Mutations at the interface of a nanobody designed against a Rotaria STI1 domain-containing protein

The target is an STI1 domain-containing protein from Rotaria, and the sequence used may be a single domain of it. The binder is a 116-residue nanobody (VHH).

Target sequence: MEGYQQCTIGSSDDSEEVRKRALADPEIQQILGDPSMCLILDQMQNEPLAICEHLRNPVIAQKIQKLMNAGIIAIHLI

Starting nanobody: EVQLVESGGGLVQAGGSLGLSCSASGLTDDFTTWGWYRQAPGKQREFVARIYWSGVIEYADTVKGRFTISRDNAKNTVYLQMNSLKPEDTAVYYCSSREVVRPEYWGQGTLVTVSS

The predicted pose of the binder on its target:
């Protein structure tokens, strides 16, 4: 089994309190409030193969990393 | 765990209007995407309307212009206003909710019957 293109996206393992504080952060709210990012996250959940394609865009990848660092989402290698 | 309860279903004559609501318990924030789907007897469930946490709204072509989705975050409730109803709109209507990158939850459904 190779690890290419076999990822899933899910919620972070962090506590509800961490998530709640992260969602109150203005930078996080700006990322999530962007209609493009909202649709991208929805697609990544519904179509796991789309995850890697979106992450090839450095602007999208940076925003995803910020959501991960904040404790909102996680990307899991299968 | 999120639990959803739909209400507002019933019998209505063609050309009439009906408002559905769906209340959620267990949601933890306002960043929730809500959906309405419907399933007629013998058919596959089909998408009706969705409102994303960002405020983006989508409708199925078959209901565009007749149905309006809206939400009230303070009440953890989504609504579907259905106008100009047709017999083809007869179905069990289901709501769904999904917080940012979390599991999607579904209600039990509410029956809408449109008589000609």
């Amino acid at each position: 089994m190779e690890g290419y293109q076999q990822c899933t996206i899910g919620s972070s393992d962090d506590s509800e309190e961490v998530r709640k504080r992260a969602l109150a952060d203005p930078e996080i709210q700006q990322i999530l409030g962007d209609p493009s990012m909202c649709l991208i996250l929805d697609q990544m959940q519904n179509e796991p193969l789309a995850i890697c394609e979106h992450l090839r865009n450095p602007v999208i990848a940076q925003k995803i990393q910020k959501l991960m660092n904040a404790g909102i989402i996680a990307i899991h290698l299968i | 765990e999120v639990q959803l309860v739909e209400s507002g279903g019933g019998l209505v004559q063609a050309g009439g209007s009906l408002g559905l609501s769906c209340s959620a318990s267990g949601l933890t924030d306002d960043f929730t995407t809500w959906g309405w789907y419907r399933q007629a007897p013998g058919k596959q469930r089909e998408f009706v309307a969705r409102i994303y946490w960002s405020g983006v709204i989508e409708y199925a072509d078959t209901v565009k212009g007749r149905f309006t989705i809206s939400r009230d975050n303070a009440k953890n409730t989504v609504y579907l206003q259905m106008n100009s109803l047709k017999p083809e709109d007869t179905a069990v209507y289901y709501c769904s909710s999904r917080e940012v990158v979390r599991p999607e939850y579904w209600g039990q459904g509410t029956l809408v019957t449109v008589s000609s």

The site is mostly helical. Target residues Leu23, Leu32, Pro35, Cys38, Leu39 and Leu41 provide nonpolar surface, while Glu16, Arg19, Asp42, Gln45 and Asn46 provide charged and polar groups. Strand residues Ile9, Gly10, Ser11 and Ile73 also contribute. Numbering is sequential along each chain and follows no antibody scheme.

All structures and binding changes here are computed by a model, and none is measured. Each variant is made from, and compared with, the best design so far, called the incumbent.

With D29N+F31Y in CDR1, the binder is predicted to bind less tightly. Asn29 rests against target Leu23, as Asp29 does. Phe31 lies against target Leu23, Gln29 and Leu32, whereas Tyr31 keeps only the leucines, and binder Ser54 loses touch with target Gly33. Either the lost charge or the added hydroxyl could be responsible. The starting design remains the incumbent.

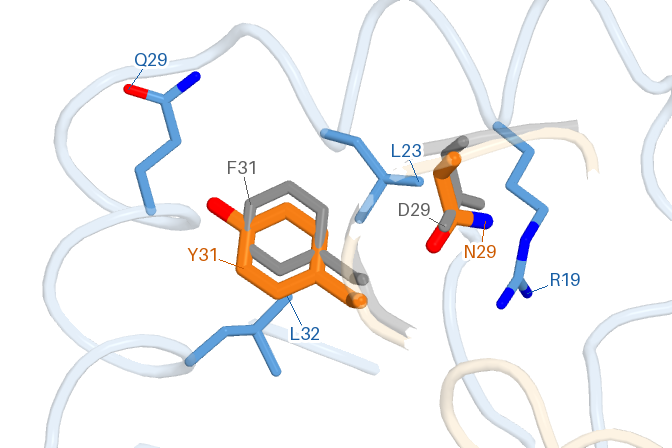
D29N+F31Y near target Arg19, Leu23, Gln29 and Leu32, with old side chains in gray, new ones in orange and target residues in blue. Dashes in these pictures mark polar contacts in a single prediction; some don't hold up in repeat predictions, and the text doesn't count them.

Carrying S54K+E58D in CDR2, the binder binds worse than the incumbent in the model. The small Ser54 fits against target Gly33 and Cys38, but Lys54 meets only Gly33. Glu58 grazes target Leu39, while the shorter Asp58 makes no lasting contact. Binder Trp53 also loses its packing on target Leu32. A long lysine may unsettle this close-fitting loop, although the two effects cannot be separated. Neither mutation is kept.

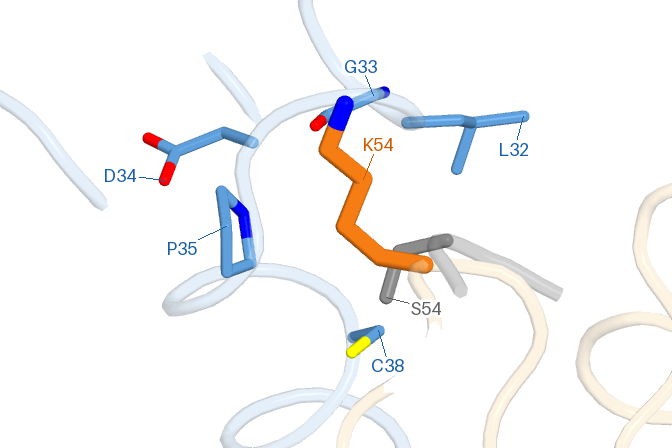
S54K beside target Leu32, Gly33, Pro35 and Cys38.

For R98E in CDR3, predicted binding suffers severely. Arg98 lies along target Gln45 and hydrogen bonds to Asn46, but with glutamate the model cannot place the binder reliably. The mutation shortens the side chain and reverses its charge near target Asp42, so repulsion is a plausible cause. Arg98 stays.

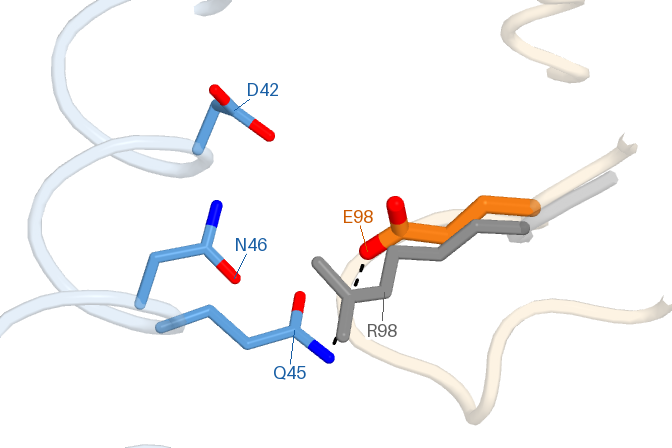
R98E with target Asp42, Gln45 and Asn46.

Modeling suggests that, upon W53F+R102Y, the binder loses much of its affinity. In CDR2, Trp53 packs against target Leu32, Cys38 and Leu41 and hydrogen bonds to the Leu32 backbone. In CDR3, Arg102 forms a salt bridge with target Glu16, lies against Arg19 despite their like charges, and bonds through its backbone to Gln45. The variant has no dependable bound structure. Phenylalanine lacks the indole NH and tyrosine lacks the charge, so either could account for the loss, and both are discarded.

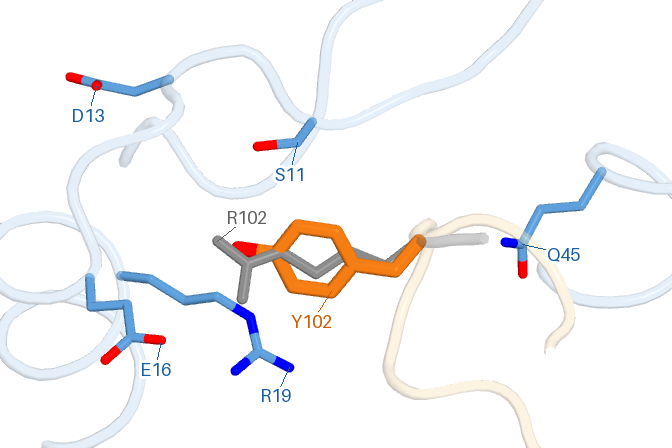
R102Y among target Ser11, Asp13, Glu16, Arg19 and Gln45.

With V101I in CDR3, the binder is expected to bind about as tightly as before. Val101 sits against target Ile9, Gly10, Gln45 and Ile73, and its backbone hydrogen bonds to that of Ser11. Isoleucine preserves all of this and also reaches Leu41. The site seems to have room for the extra carbon without rewarding it, and valine is retained.

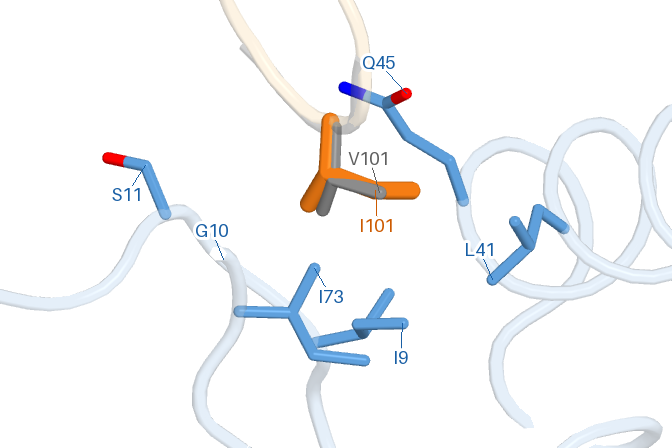
V101I among target Ile9, Gly10, Ser11, Leu41, Gln45 and Ile73.

Carrying V101N, the binder is predicted to bind worse than the incumbent. Asparagine still touches target Ile9 and Ile73 and forms hydrogen bonds to the backbone of Gly10 and Ile72. However, the backbone pairing with Ser11 and the packing on Gly10 and Gln45 disappear, as does the contact of binder Ser54 with target Gly33. Taken with the isoleucine result, this suggests that a branched nonpolar side chain suits the position better than an amide. Val101 stays.

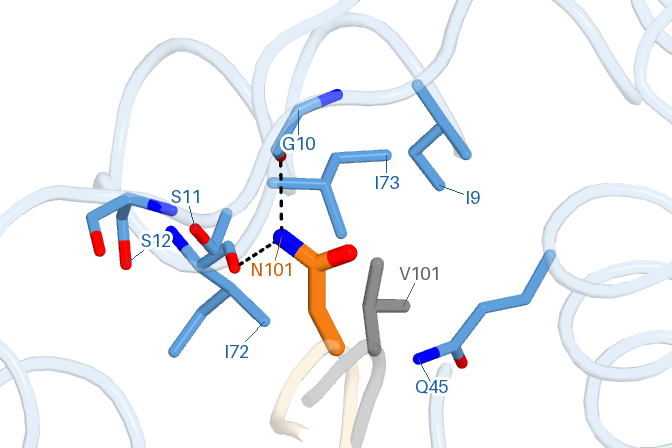
V101N with target Ile9, Gly10, Ser11, Gln45, Ile72 and Ile73.

For D29I, computed binding suffers. Asp29 touches target Leu23, but isoleucine, although nonpolar, settles against no target residue. Elsewhere, binder Arg98 gains a salt bridge with target Asp42, and binder Ser54 parts from target Gly33. Both variants lacking Asp29 fare worse, which may reflect a use for its negative charge near target Arg19. The mutation is dropped.

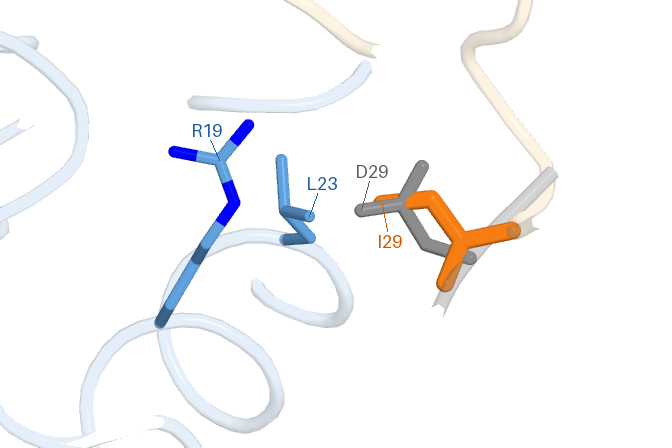
D29I near target Arg19 and Leu23.

Modeling suggests that, upon R98Y, the binder loses affinity. Tyrosine hydrogen bonds to target Asp42 but gives up the arginine's packing on Gln45 and its bond to Asn46. The loss is smaller than with glutamate, as might be expected of a neutral residue beside an acid. A long, flexible, positive side chain appears to fit this polar patch best, and Arg98 is retained.

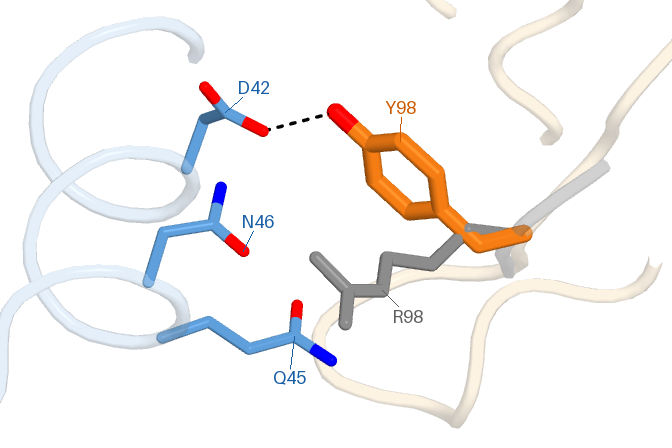
R98Y with target Asp42, Gln45 and Asn46.

With V100L+R102Y in CDR3, the binder is predicted to bind far less tightly. In the incumbent, Val100 touches target Leu32 and bonds through its backbone to Arg19, while Arg102 pairs with Glu16. The variant yields no reliable complex to inspect. Both variants containing R102Y behave this way, which casts suspicion on the tyrosine without isolating it. The pair is rejected.

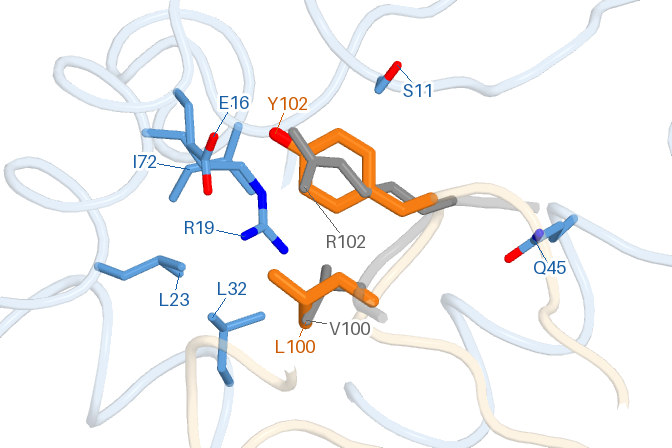
V100L+R102Y with target Glu16, Arg19, Leu23, Leu32 and Gln45.

Carrying V100L alone, the binder binds better than the incumbent in the model. Leucine keeps the backbone bond to target Arg19 and the contact with Leu32, and extends to Leu41, which binder Trp53 ceases to touch. Binder Val101 gains packing on target Ser11 and a backbone hydrogen bond to Gln45. The longer side chain probably fills the nonpolar space more completely, and the result implicates R102Y in the preceding loss. This variant becomes the incumbent.

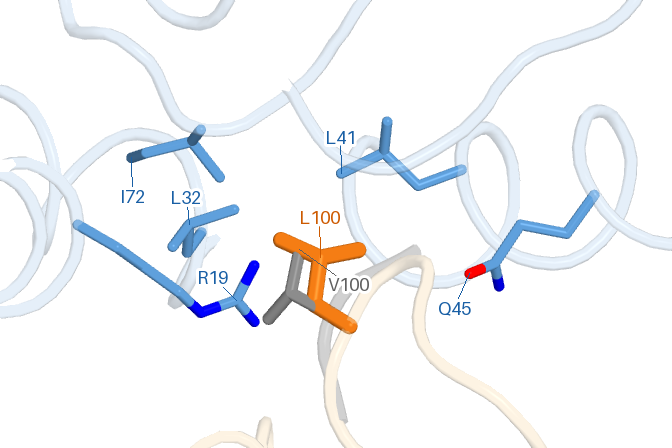
V100L with target Arg19, Leu32, Leu41, Gln45 and Ile72.

For R102W, predicted binding falls sharply. Arg102 pairs with target Glu16 and lies against Arg19, whereas tryptophan leaves the binder without a convincing placement. Like tyrosine, it offers a rigid ring and no positive charge, which seems a poor match for the glutamate. The mutation is not kept.

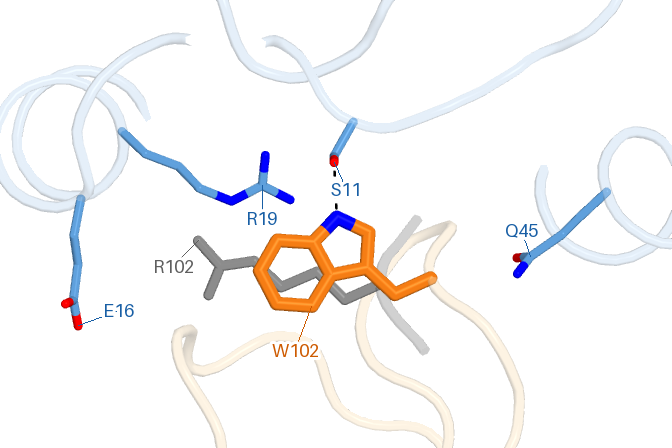
R102W near target Ser11, Glu16, Arg19 and Gln45.

Modeling suggests that, upon R102K, the binder retains roughly the same affinity. Lysine reproduces both the salt bridge with target Glu16 and the contact with the like-charged Arg19, and binder Val101 adds a backbone hydrogen bond to target Ser11. A positive charge on a long side chain thus appears sufficient, without arginine's guanidinium group. The incumbent is unchanged.

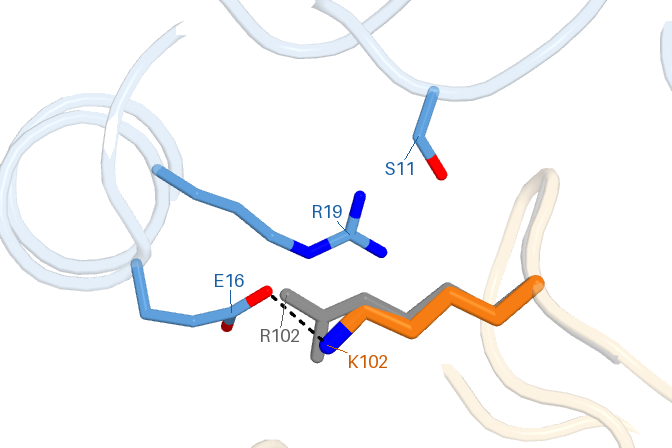
R102K with target Ser11, Glu16 and Arg19.

With F31G, the binder is expected to bind far less tightly. In the incumbent, Phe31 covers target Leu23 and Leu32, and with glycine no trustworthy complex emerges. Removing the side chain altogether forfeits that contact and may also make CDR1 too flexible. Glycine is rejected.

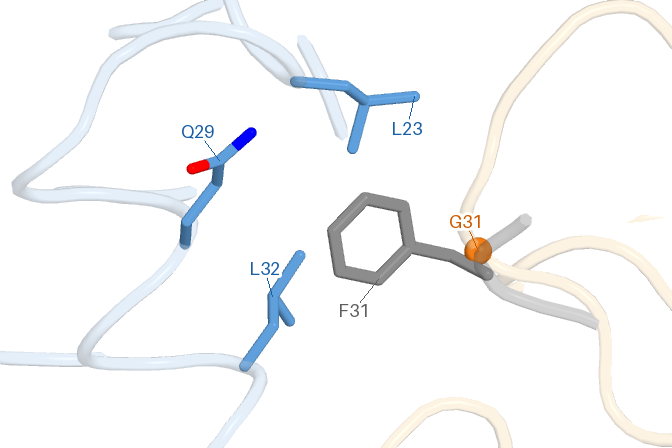
F31G beside target Leu23, Gln29 and Leu32.

Carrying E58K+R102K, the binder is predicted to bind better than the incumbent. Lys102 again pairs with target Glu16, and the added bond from binder Val101 to target Ser11 returns. Because R102K alone makes little difference on the same background, the gain likely comes from E58K or from the combination. Direct contacts do not explain it, since Lys58 only brushes target Leu39, as Glu58 does. Longer-range attraction to acidic target residues such as Asp42 is one possibility. Both mutations join V100L in the incumbent.

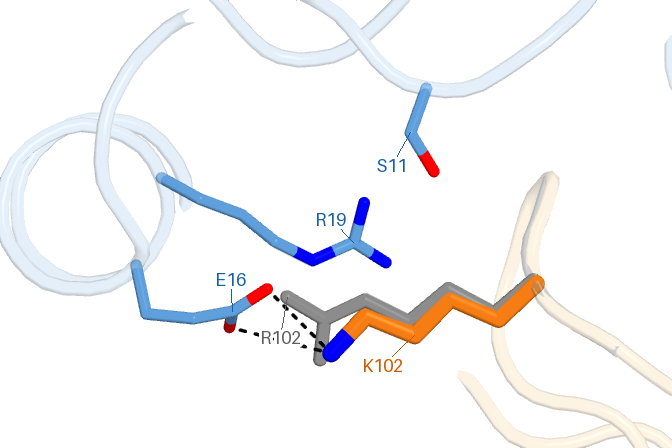
R102K alongside target Ser11, Glu16 and Arg19.

For V56I in CDR2, computed binding is essentially unaffected. Valine and isoleucine both lie against target Pro35 and Leu39. The added carbon finds no new partner, suggesting that valine already covers this nonpolar patch adequately. Val56 stays.

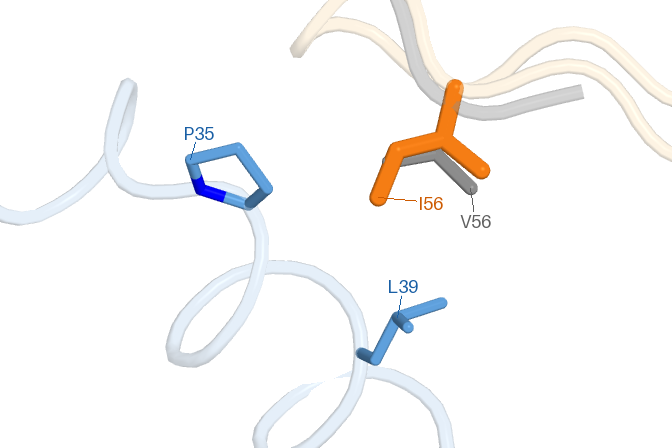
V56I with target Pro35 and Leu39.

Modeling suggests that, upon K102S, the binder loses a great deal of affinity. Serine gives up the salt bridge with target Glu16 and the packing on Arg19, and makes only glancing contact with Gln45. Binder Leu100 also shifts from target Leu41 to Ile72. Since a small neutral residue fares badly as well as the aromatic ones, missing charge explains the series better than excess bulk does. Lys102 is retained.

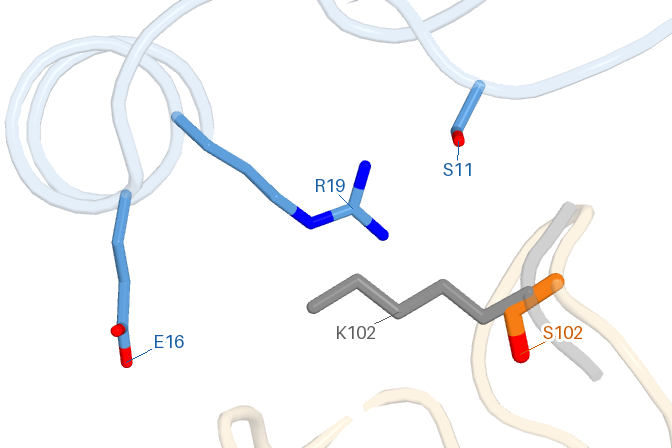
K102S near target Ser11, Glu16 and Arg19.

With F31T, the binder is predicted to bind more tightly. Threonine loses the ring's contact with target Leu32 but keeps Leu23 and adds a hydrogen bond to Arg19. In CDR2, Trp53 now packs on target Leu32 and Ser54 on Gly33, while Val56 releases Leu39. Binder Asp29 comes near the like-charged target Glu16. Unlike glycine, threonine can still cover Leu23, and its hydroxyl, much closer to the backbone than tyrosine's, seems well placed for Arg19. The mutation is kept.

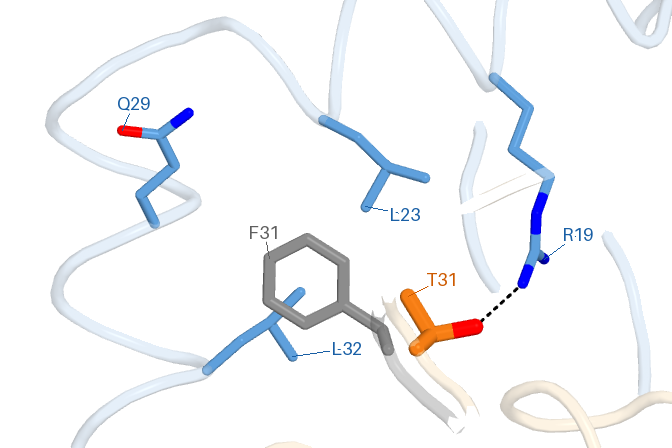
F31T with target Arg19, Leu23, Gln29 and Leu32.

The best design overall carries F31T+E58K+V100L+R102K. It is predicted to bind far better than the starting design, and its interface is modelled with confidence.

Final nanobody: EVQLVESGGGLVQAGGSLGLSCSASGLTDDTTTWGWYRQAPGKQREFVARIYWSGVIKYADTVKGRFTISRDNAKNTVYLQMNSLKPEDTAVYYCSSRELVKPEYWGQGTLVTVSS

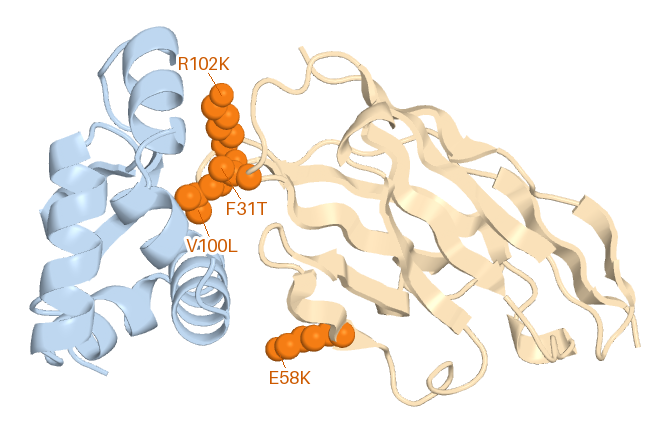
The final complex, with the target in pale blue, the binder in pale orange and side chains that differ from the start as orange spheres.

Against this target, the predictions favor a CDR3 with a nonpolar center between long, positive side chains. Binder position 98 prefers arginine for target Gln45 and Asn46, and position 102 takes lysine or arginine for Glu16. Between them, leucine at 100 reaches target Leu32 and Leu41, while valine or isoleucine at 101 meets Ile9 and Ile73 and preserves the backbone pairing with Ser11.

In CDR1, the predictions favor Asp29 and Thr31, which both touch target Leu23 in the final model and engage Arg19 through a salt bridge and a hydrogen bond, respectively. In CDR2, Tyr52 lies on target Cys38 and Leu39 and bonds to Asp42, Trp53 covers Leu32, Cys38 and Leu41, and Ser54 fits against Gly33, although none of these binder residues is varied alone. Position 56 accepts valine or isoleucine over target Pro35, and lysine is favored at 58, at least alongside Lys102.

The predictions most strongly disfavor an uncharged residue at 102, glutamate at 98 and glycine at 31. They also argue against tyrosine at 98, asparagine at 101 and isoleucine at 29.